Changing an antibody Fv against a DUF86 domain-containing protein

The target is a DUF86 domain-containing protein from an unclassified Devosia.

Target sequence: MIDERLAVYLDVMKDASAHAMAFVEGLSKDEFLRDEKTKAAVAMCFIRIGEGTARIEQRLPDFIAGHPDWPWNEIRAMRNRSAHDYEQLNFDTIWVTLHTSVPRLYALIDALGPLDPRDHSGS

Starting Fv, with heavy chain (HC) and light chain (LC) each numbered sequentially: VH: QVQLQQSGAELVKPGASVKLSCTPSGFSSRLFVAQWVKQRPEQGLEWIGRISPLIDDAKYDPKFQGKATITADTSSNTAYLQLSSLTSEDTAVYYCASRDYYPYLGGALAYWGQGTTVTVSS VL: DIEMTQSPSSLGVSVGEKVTMSCKSSQNLSDDSDGKNYLAWYQQKPGQSPKLLIYWASTRDSGVPDRFTGTGSGTDFTLTISSVKAEDLAVYYCQQNYGGPLTFGAGTKLELK

Predicted starting complex, target first:
């Protein structure tokens, strides 16, 4: 049986990853950098991903240790930057992360299969 | 293996409306973004618009505003293209296409449906 | 919107010949942060759906023969077929993925003689 807390944390991270990618779909980098509403929405998604990761690190560290190929270092970097003043966020780095680590994290979580017994989306 | 399943061919009269569908299989349900592309007989590819069912966000080429309505059913992850007030100019094959979300291929459209032929005949 | 201009509109060639076709964009398709050009090439054979050939201007999609080569950067791009085969009879489209509405070139039709 999967730990219920792990399933919740991973699902929040998966959902936030999906929303972040959806919010920037079809934008150029220049359009993103000028779109204050979308930048704020993406920043919130990164906070949600980072908080999920922090809770796994604190409460379920064996999961982190068992998955060293996941982009944990990049996610920690995003969380640490997002915990500071909004004006200190580097949206150039966030743009790169949106197209590299975020899709990878989603794919890695999705590959674990259903996290909730009520979720029948596949194995 | 990702497949985009499109609805069947339509033979319709001028002035009518038609609603086409596109449903992914083998694709993560949260990440599907449907691109709709028109191709008139012996002509090029013309982007109509897109929708992300996850956030129900549709965007259109301005020249299809008022002609096309793109919607989605989030529960089934199905995208729809409705064409209204049909004329002979709407006779075309309509494709559904989507990018791969991982690895990132620069937004290139890796997956295409078979297309749905709409024939507007008086 | 980013305009995509392809030339020529059609090409007549013999099997074994080298073919080159051009795609030009109305603005720079490169992204300074990753150095990538957001341009794709598609092949559409008669009666078929388009098929992705090349992304990021020069990277072949899986299963695409190495006779297809994409080159170029910025606003000027080229698709080359080093030795045309009969099965290469198709229309070739370029498409920008840099941003805004997706836009396609009008296509280059490859005709065998």
């Amino acid at each position: 049986m999967i730990d219920e807390r792990l399933a919740v944390y991973l699902d929040v991270m998966k959902d936030a990853s999906a929303h972040a990618m959806a919010f920037v779909e079809g934008l150029s980098k220049d359009e993103f950098l000028r779109d204050e509403k979308t930048k704020a929405a993406v920043a919130m998604c990164f906070i949600r991903i980072g908080e999920g990761t922090a809770r796994i690190e604190q409460r379920l560290p064996d999961f982190i240790a068992g998955h060293p190929d996941w982009p944990w270092n990049e996610i920690r970097a995003m969380r640490n930057r997002s915990a500071h003043d909004y004006e200190q966020l580097n949206f150039d780095t966030i743009w790169v992360t949106l197209h590299t680590s975020v899709p990878r994290l989603y794919a890695l979580i999705d590959a674990l299969g259903p996290l909730d017994p009520r979720d029948h989306s596949g194995s | 293996q990702v497949q985009l399943q499109q609805s069947g061919a339509e033979l319709v009269k001028p002035g009518a409306s038609v609603k086409l569908s596109c449903t992914p299989s083998g694709f993560s349900s949260r990440l599907f973004v449907a691109q709709w592309v028109k191709q008139r007989p012996e002509q090029g590819l013309e982007w109509i618009g897109r929708i992300s069912p996850l956030i129900d966000d549709a965007k259109y080429d301005p020249k299809f505003q008022g002609k096309a309505t793109i919607t989605a059913d989030t529960s089934s992850n199905t995208a729809y293209l409705q064409l209204s007030s049909l004329t002979s100019e709407d006779t075309a094959v309509y494709y559904c296409a989507s990018r791969d979300y991982y690895p990132y291929l620069g937004g290139a459209l890796a997956y295409w449906g078979q297309g749905t032929t709409v024939t507007v005949s008086s | 919107d980013i305009e995509m201009t392809q030339s020529p509109s059609s090409l007549g060639v013999s099997v074994g010949e080298k073919v080159t076709m051009s795609c030009k964009s109305s603005q720079n398709l490169s992204d300074d942060s990753d150095g990538k050009n957001y341009l794709a090439w598609y092949q559409q054979k008669p009666g078929q759906s388009p098929k992705l050939l090349i992304y990021w201007a020069s990277t072949r999609d899986s299963g695409v023969p190495d006779r297809f080569t994409g080159t170029g950067s910025g606003t000027d791009f080229t698709l080359t077929i080093s030795s045309v085969k009969a099965e290469d009879l198709a229309v070739y489209y370029c498409q920008q993925n840099y941003g805004g509405p997706l836009t396609f070139g009008a296509g280059t039709k490859l005709e065998l003689k």

All structures and binding effects here are computed predictions, and none has been measured.

The first trial is HC R30D, and the predicted effect on binding is a loss. In CDR-H1, the arginine forms salt bridges with target D11 and D15 and lies against K14, A18 and Y106. Aspartate keeps only Y106, with a hydrogen bond. New polar contacts appear elsewhere, but apparently cannot offset removing a positive charge from this acidic patch. The starting design remains the current lead.

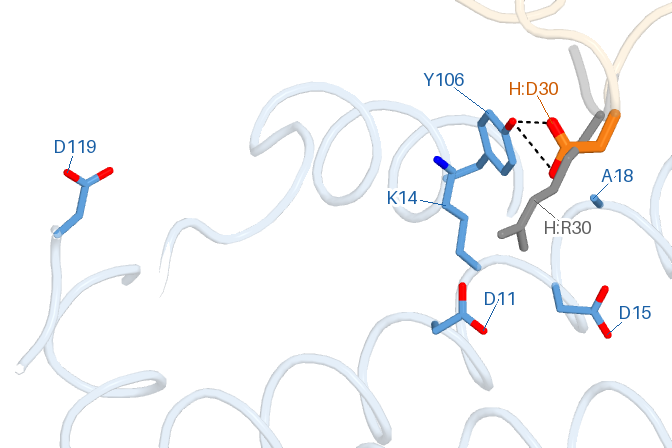
HC R30D near target D11, D15 and Y106, with the old side chain gray, the new one orange and target residues blue. Throughout, dashed lines are the polar contacts of just the one model drawn; a bond that most other predictions lack is treated as absent in the text.

With HC L54I/Y101R and LC S33T, the modelled complex seems much more loosely bound. In the current lead, HC L54 rests on target A18 and H19, HC Y101 on Y106 and A107, and LC S33 hydrogen-bonds to K29. The variant has no reliable placement on the target, so its contacts cannot explain the drop.

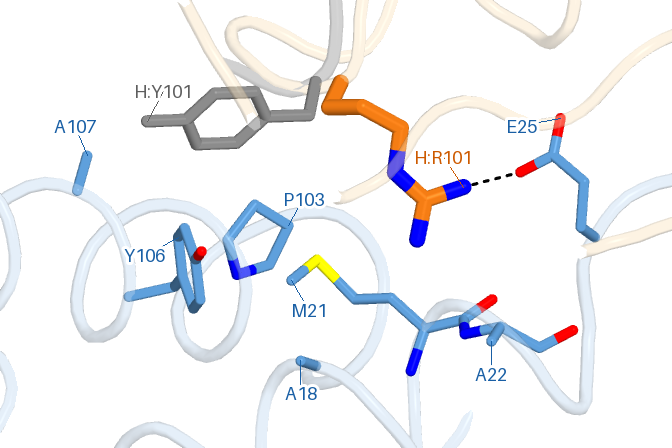
HC Y101R with target P103, Y106 and A107.

HC R30D/Y101F/Y104G probably lowers predicted affinity. The aspartate again trades salt bridges for hydrogen bonding to target Y106, and sits near the like-charged D15. In CDR-H3, HC F101 leaves target Y106 and A107 and only grazes E25, while HC G104 gives up the contact with target H99. Since HC R30D is unfavorable alone, the cost of the other two changes is unclear.

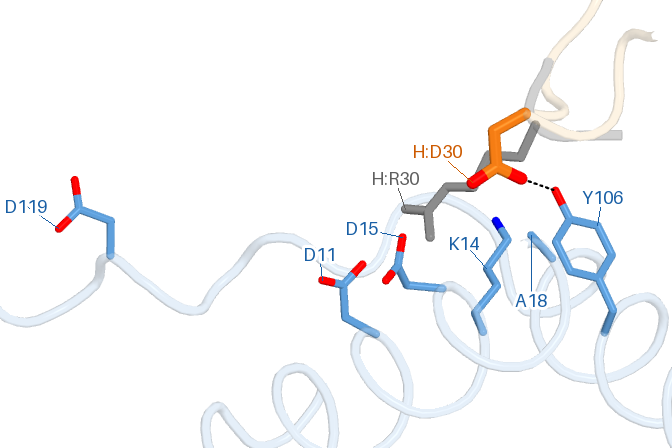
HC R30D with target D11, D15 and Y106.

For HC I55F and LC D31H/G99T, the prediction is a large loss of binding. The phenylalanine in CDR-H2 adds target H19 to the isoleucine's contacts with A22 and F23. LC H31 loses a faint touch on target K29 and W95, and LC T99 stays marginal near S28 and E31. The Fv shifts, taking HC S28 and R30 off target Y106 and HC R50 out of its packing on E25. Added bulk may be responsible, though no single change is isolated.

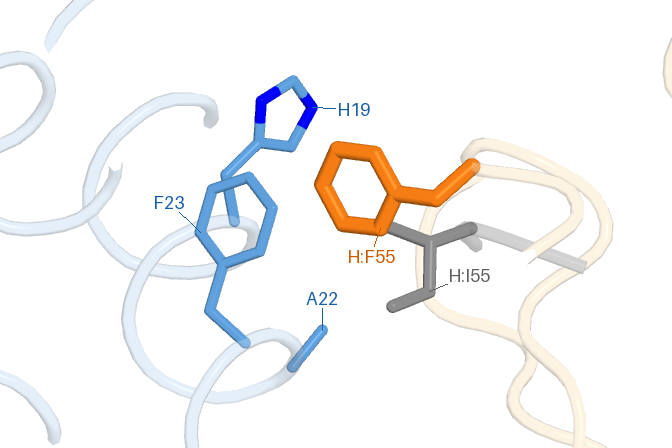
HC I55F with target H19, A22 and F23.

With HC S28M/Y104L and LC S33V, the complex is predicted to be far less tightly bound. The two serines hydrogen-bond to target Y106 and K29 respectively, which their nonpolar replacements cannot do, and the tyrosine contacts target H99. Losing those bonds may matter, but the variant's position is too uncertain to tell.

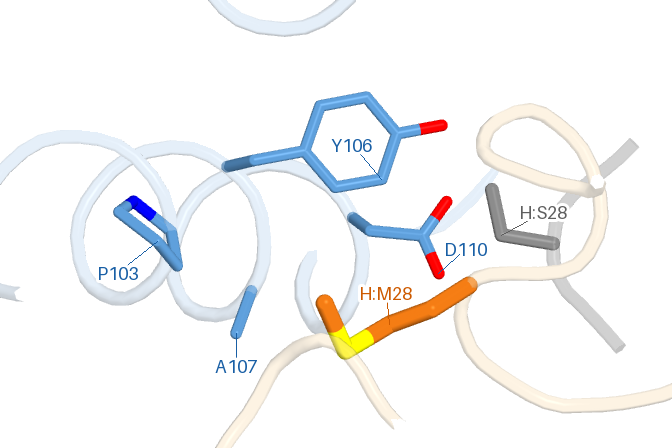
HC S28M with target Y106, A107 and D110.

LC G99D reads as a likely loss in predicted affinity. This CDR-L3 glycine only brushes target G26, S28 and E31. Aspartate puts a negative charge beside E31, suggesting repulsion, and HC R30 also loses its packing on target Y106. Even a position with little contact can be sensitive to nearby charge.

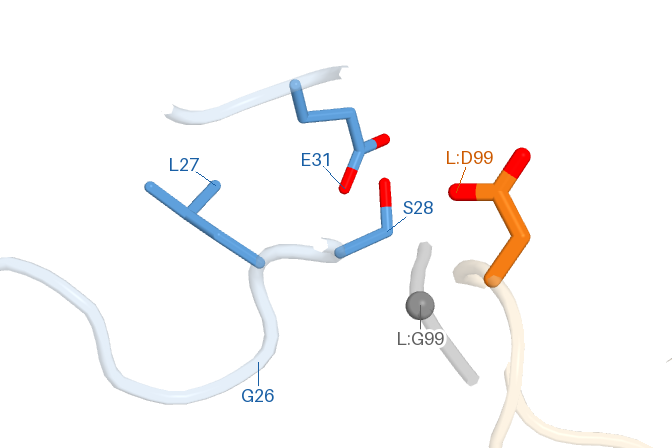
LC G99D with target G26, S28 and E31.

The computed binding call for HC R30K/L105F and LC D34I is a gain. Lysine keeps the salt bridge to target D15, though not the arginine's other contacts. HC position 105 has no lasting target contact before or after. In CDR-L1, isoleucine replaces an unengaged aspartate and settles against target V96. That hydrophobic contact is a plausible source of the gain, but the changes are not tested separately. All three carry forward into the current lead.

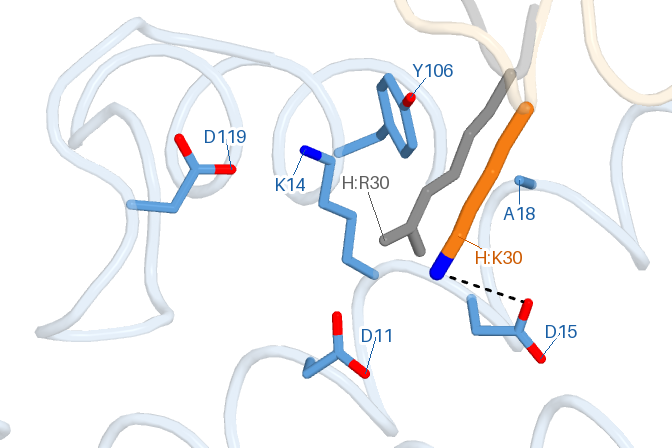
HC R30K with target D11, D15 and A18.

With HC S52N, the modelled complex seems more loosely bound. The CDR-H2 serine hardly reaches target A22, whereas asparagine packs against it, as HC L54 now does too. Meanwhile HC L31 loses target M21. A polar amide may be a poor partner for alanine's methyl group, but the contacts offer no clear explanation.

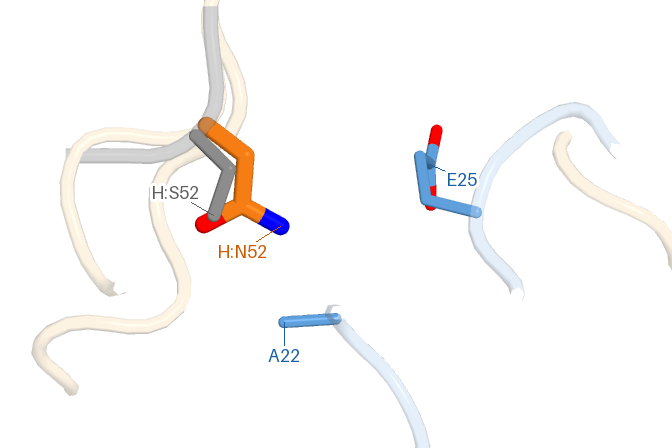
HC S52N with target A22 and E25.

HC K30Y/R99H and LC S33E probably bring a large drop in predicted affinity. HC Y30 lies on target A18 but cannot replace the salt bridge to D15. In CDR-H3, HC H99 still touches target E25 but lacks the arginine's salt bridge. LC E33 turns a hydrogen bond with target K29 into a salt bridge, yet also approaches the acidic D92. Two lost charge pairs and a possible repulsion likely outweigh the new pair.

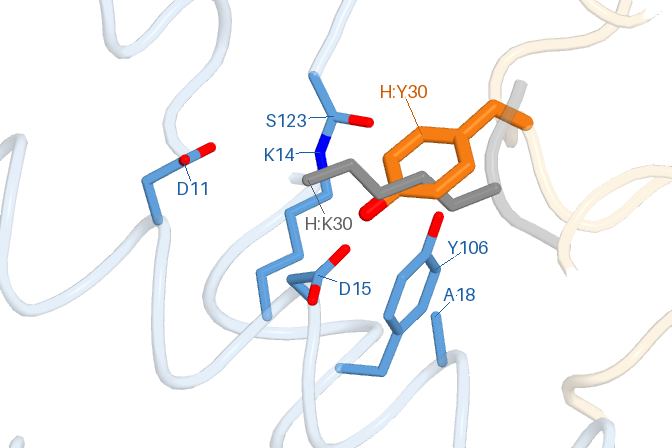
HC K30Y with target D11, D15 and A18.

The prediction for HC Y104L and LC D31N/S33N is a large loss of binding. HC position 104 moves from target H99 to P103. LC N31 loses the hydrogen bond that the aspartate makes to target W95 in the current lead, while LC N33 keeps the bond to K29 and adds contact with V96. CDR-H3 also rearranges, with HC Y102 leaving target P103, R104 and A107 for E25. Either that movement or the lost bond could contribute.

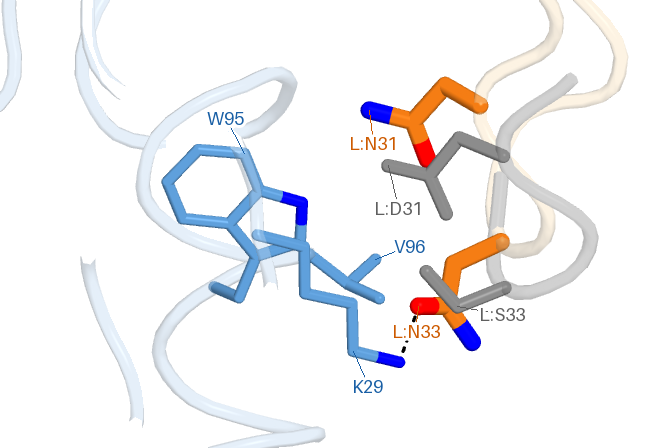
LC D31N/S33N with target K29, W95 and V96.

With HC S28N, the modelled complex seems more tightly bound. The CDR-H1 serine packs against and hydrogen-bonds to target Y106; the longer asparagine bonds to D110 instead, its amide a natural donor for a carboxylate. HC Y101 also gains target P103, and HC F105 gains M21 and V24, so some benefit may come from better seating of CDR-H3. This change joins the current lead.

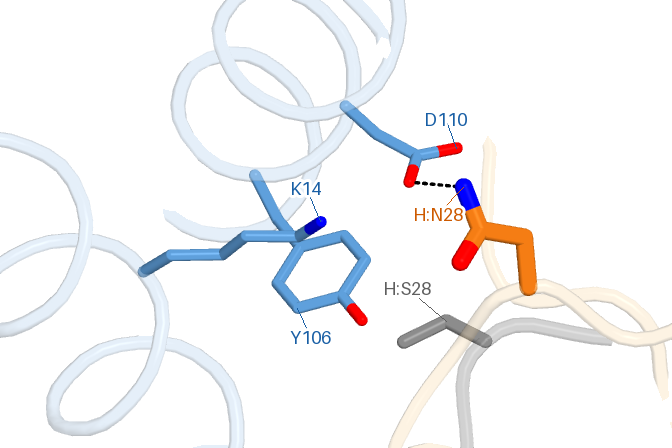
HC S28N with target K14, Y106 and D110.

HC S52T/Y101Q/G106R reads as a probable gain in predicted affinity. Threonine packs on target A22, where its methyl group may suit better than the earlier asparagine's amide. HC Q101 gives up the tyrosine's contacts with target M21, P103, Y106 and A107. Its neighbors partly fill in: HC Y102 leaves target P103 and R104 to pack on Y106 and hydrogen-bond to D110, and HC Y104 takes over M21 from HC F105. Where glycine made no stable contact, HC R106 hydrogen-bonds to the target L27 backbone and lies against W95. The credit belongs to the set, and all three enter the current lead.

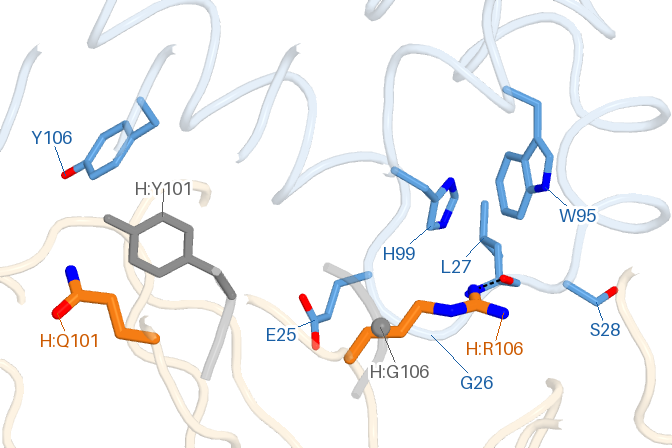
HC Y101Q/G106R with target L27, W95 and Y106.

The computed binding call for HC K30R is essentially no change. Both residues form a salt bridge with target D15, and only lysine's contact with A18 is lost. Positive charge appears to matter more than which residue supplies it, which also suggests that HC R30K was not the main source of the earlier gain. The current lead keeps lysine.

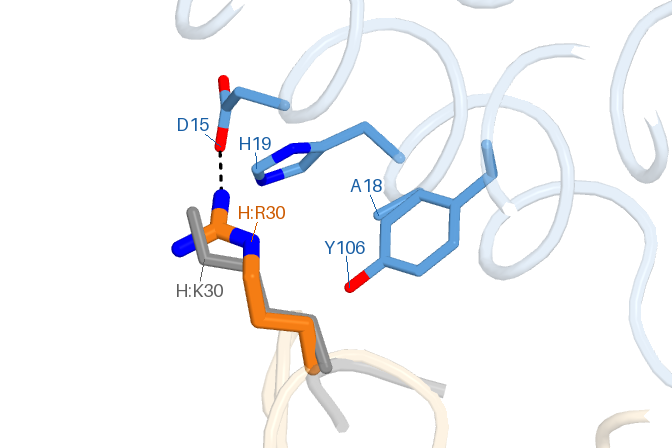
HC K30R with target D15 and A18.

With HC Y104T, the modelled complex seems about as tightly bound. Tyrosine rests on target M21 and P103, while the smaller threonine only skims P103. HC F105 picks up target V24 and H99, perhaps compensating. The current lead keeps tyrosine.

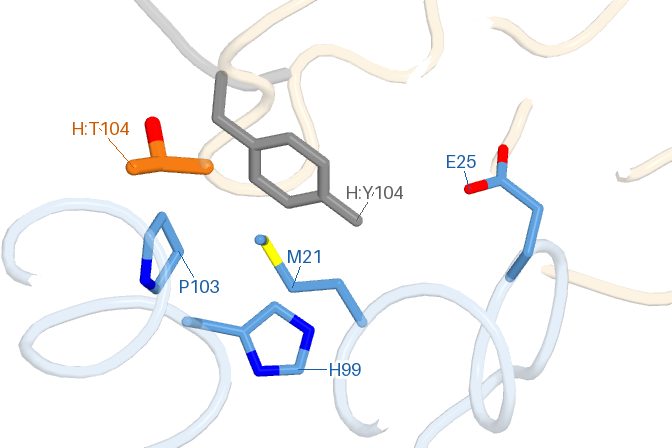
HC Y104T with target M21, H99 and P103.

The best design carries HC S28N/R30K/S52T/Y101Q/L105F/G106R and LC D34I. It is predicted to bind much better than the start, with a confidently modelled interface.

Final sequence: VH: QVQLQQSGAELVKPGASVKLSCTPSGFNSKLFVAQWVKQRPEQGLEWIGRITPLIDDAKYDPKFQGKATITADTSSNTAYLQLSSLTSEDTAVYYCASRDQYPYFRGALAYWGQGTTVTVSS VL: DIEMTQSPSSLGVSVGEKVTMSCKSSQNLSDDSIGKNYLAWYQQKPGQSPKLLIYWASTRDSGVPDRFTGTGSGTDFTLTISSVKAEDLAVYYCQQNYGGPLTFGAGTKLELK

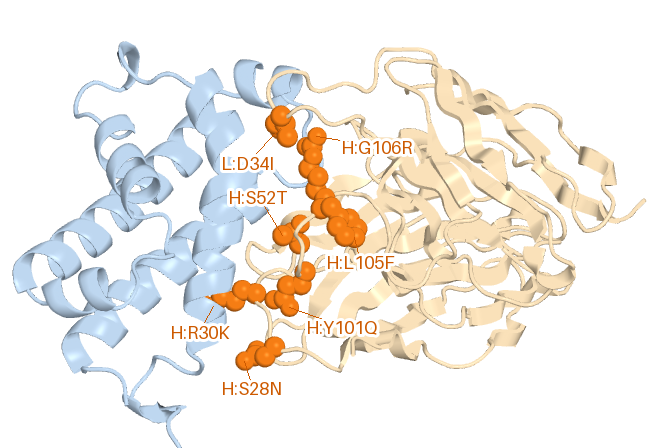
The final complex, with the target pale blue, the binder pale orange and side chains that differ from the start as orange spheres.

Against this target, the predictions favor positive side chains facing its acidic residues: lysine or arginine at HC 30 for D15, and arginine at HC 99 for E25, whose backbone also bonds to HC R50. The helical face at target A18, H19, A22 and F23 suits modest nonpolar surfaces, supplied by HC L31, T52, L54 and I55. Target Y106, A107 and D110 suit HC Y102, which both packs and donates a hydrogen bond. Asparagine is favored at HC 28, although its bond to D110 does not persist in the final model. Around target W95, the favored design offers a long arginine at HC 106, a hydrophobic LC I34 and a hydrogen-bonding LC D31, with the small, polar LC S33 meeting target K29. HC 104 tolerates either tyrosine or threonine.

The predictions disfavor acidic side chains beside target D15 or E31, and asparagine at HC 52. Extra bulk at HC 55, loss of the charge at HC 99 and replacement of LC D31 or S33 also deserve caution, though these fare poorly only in combinations and are never tried alone.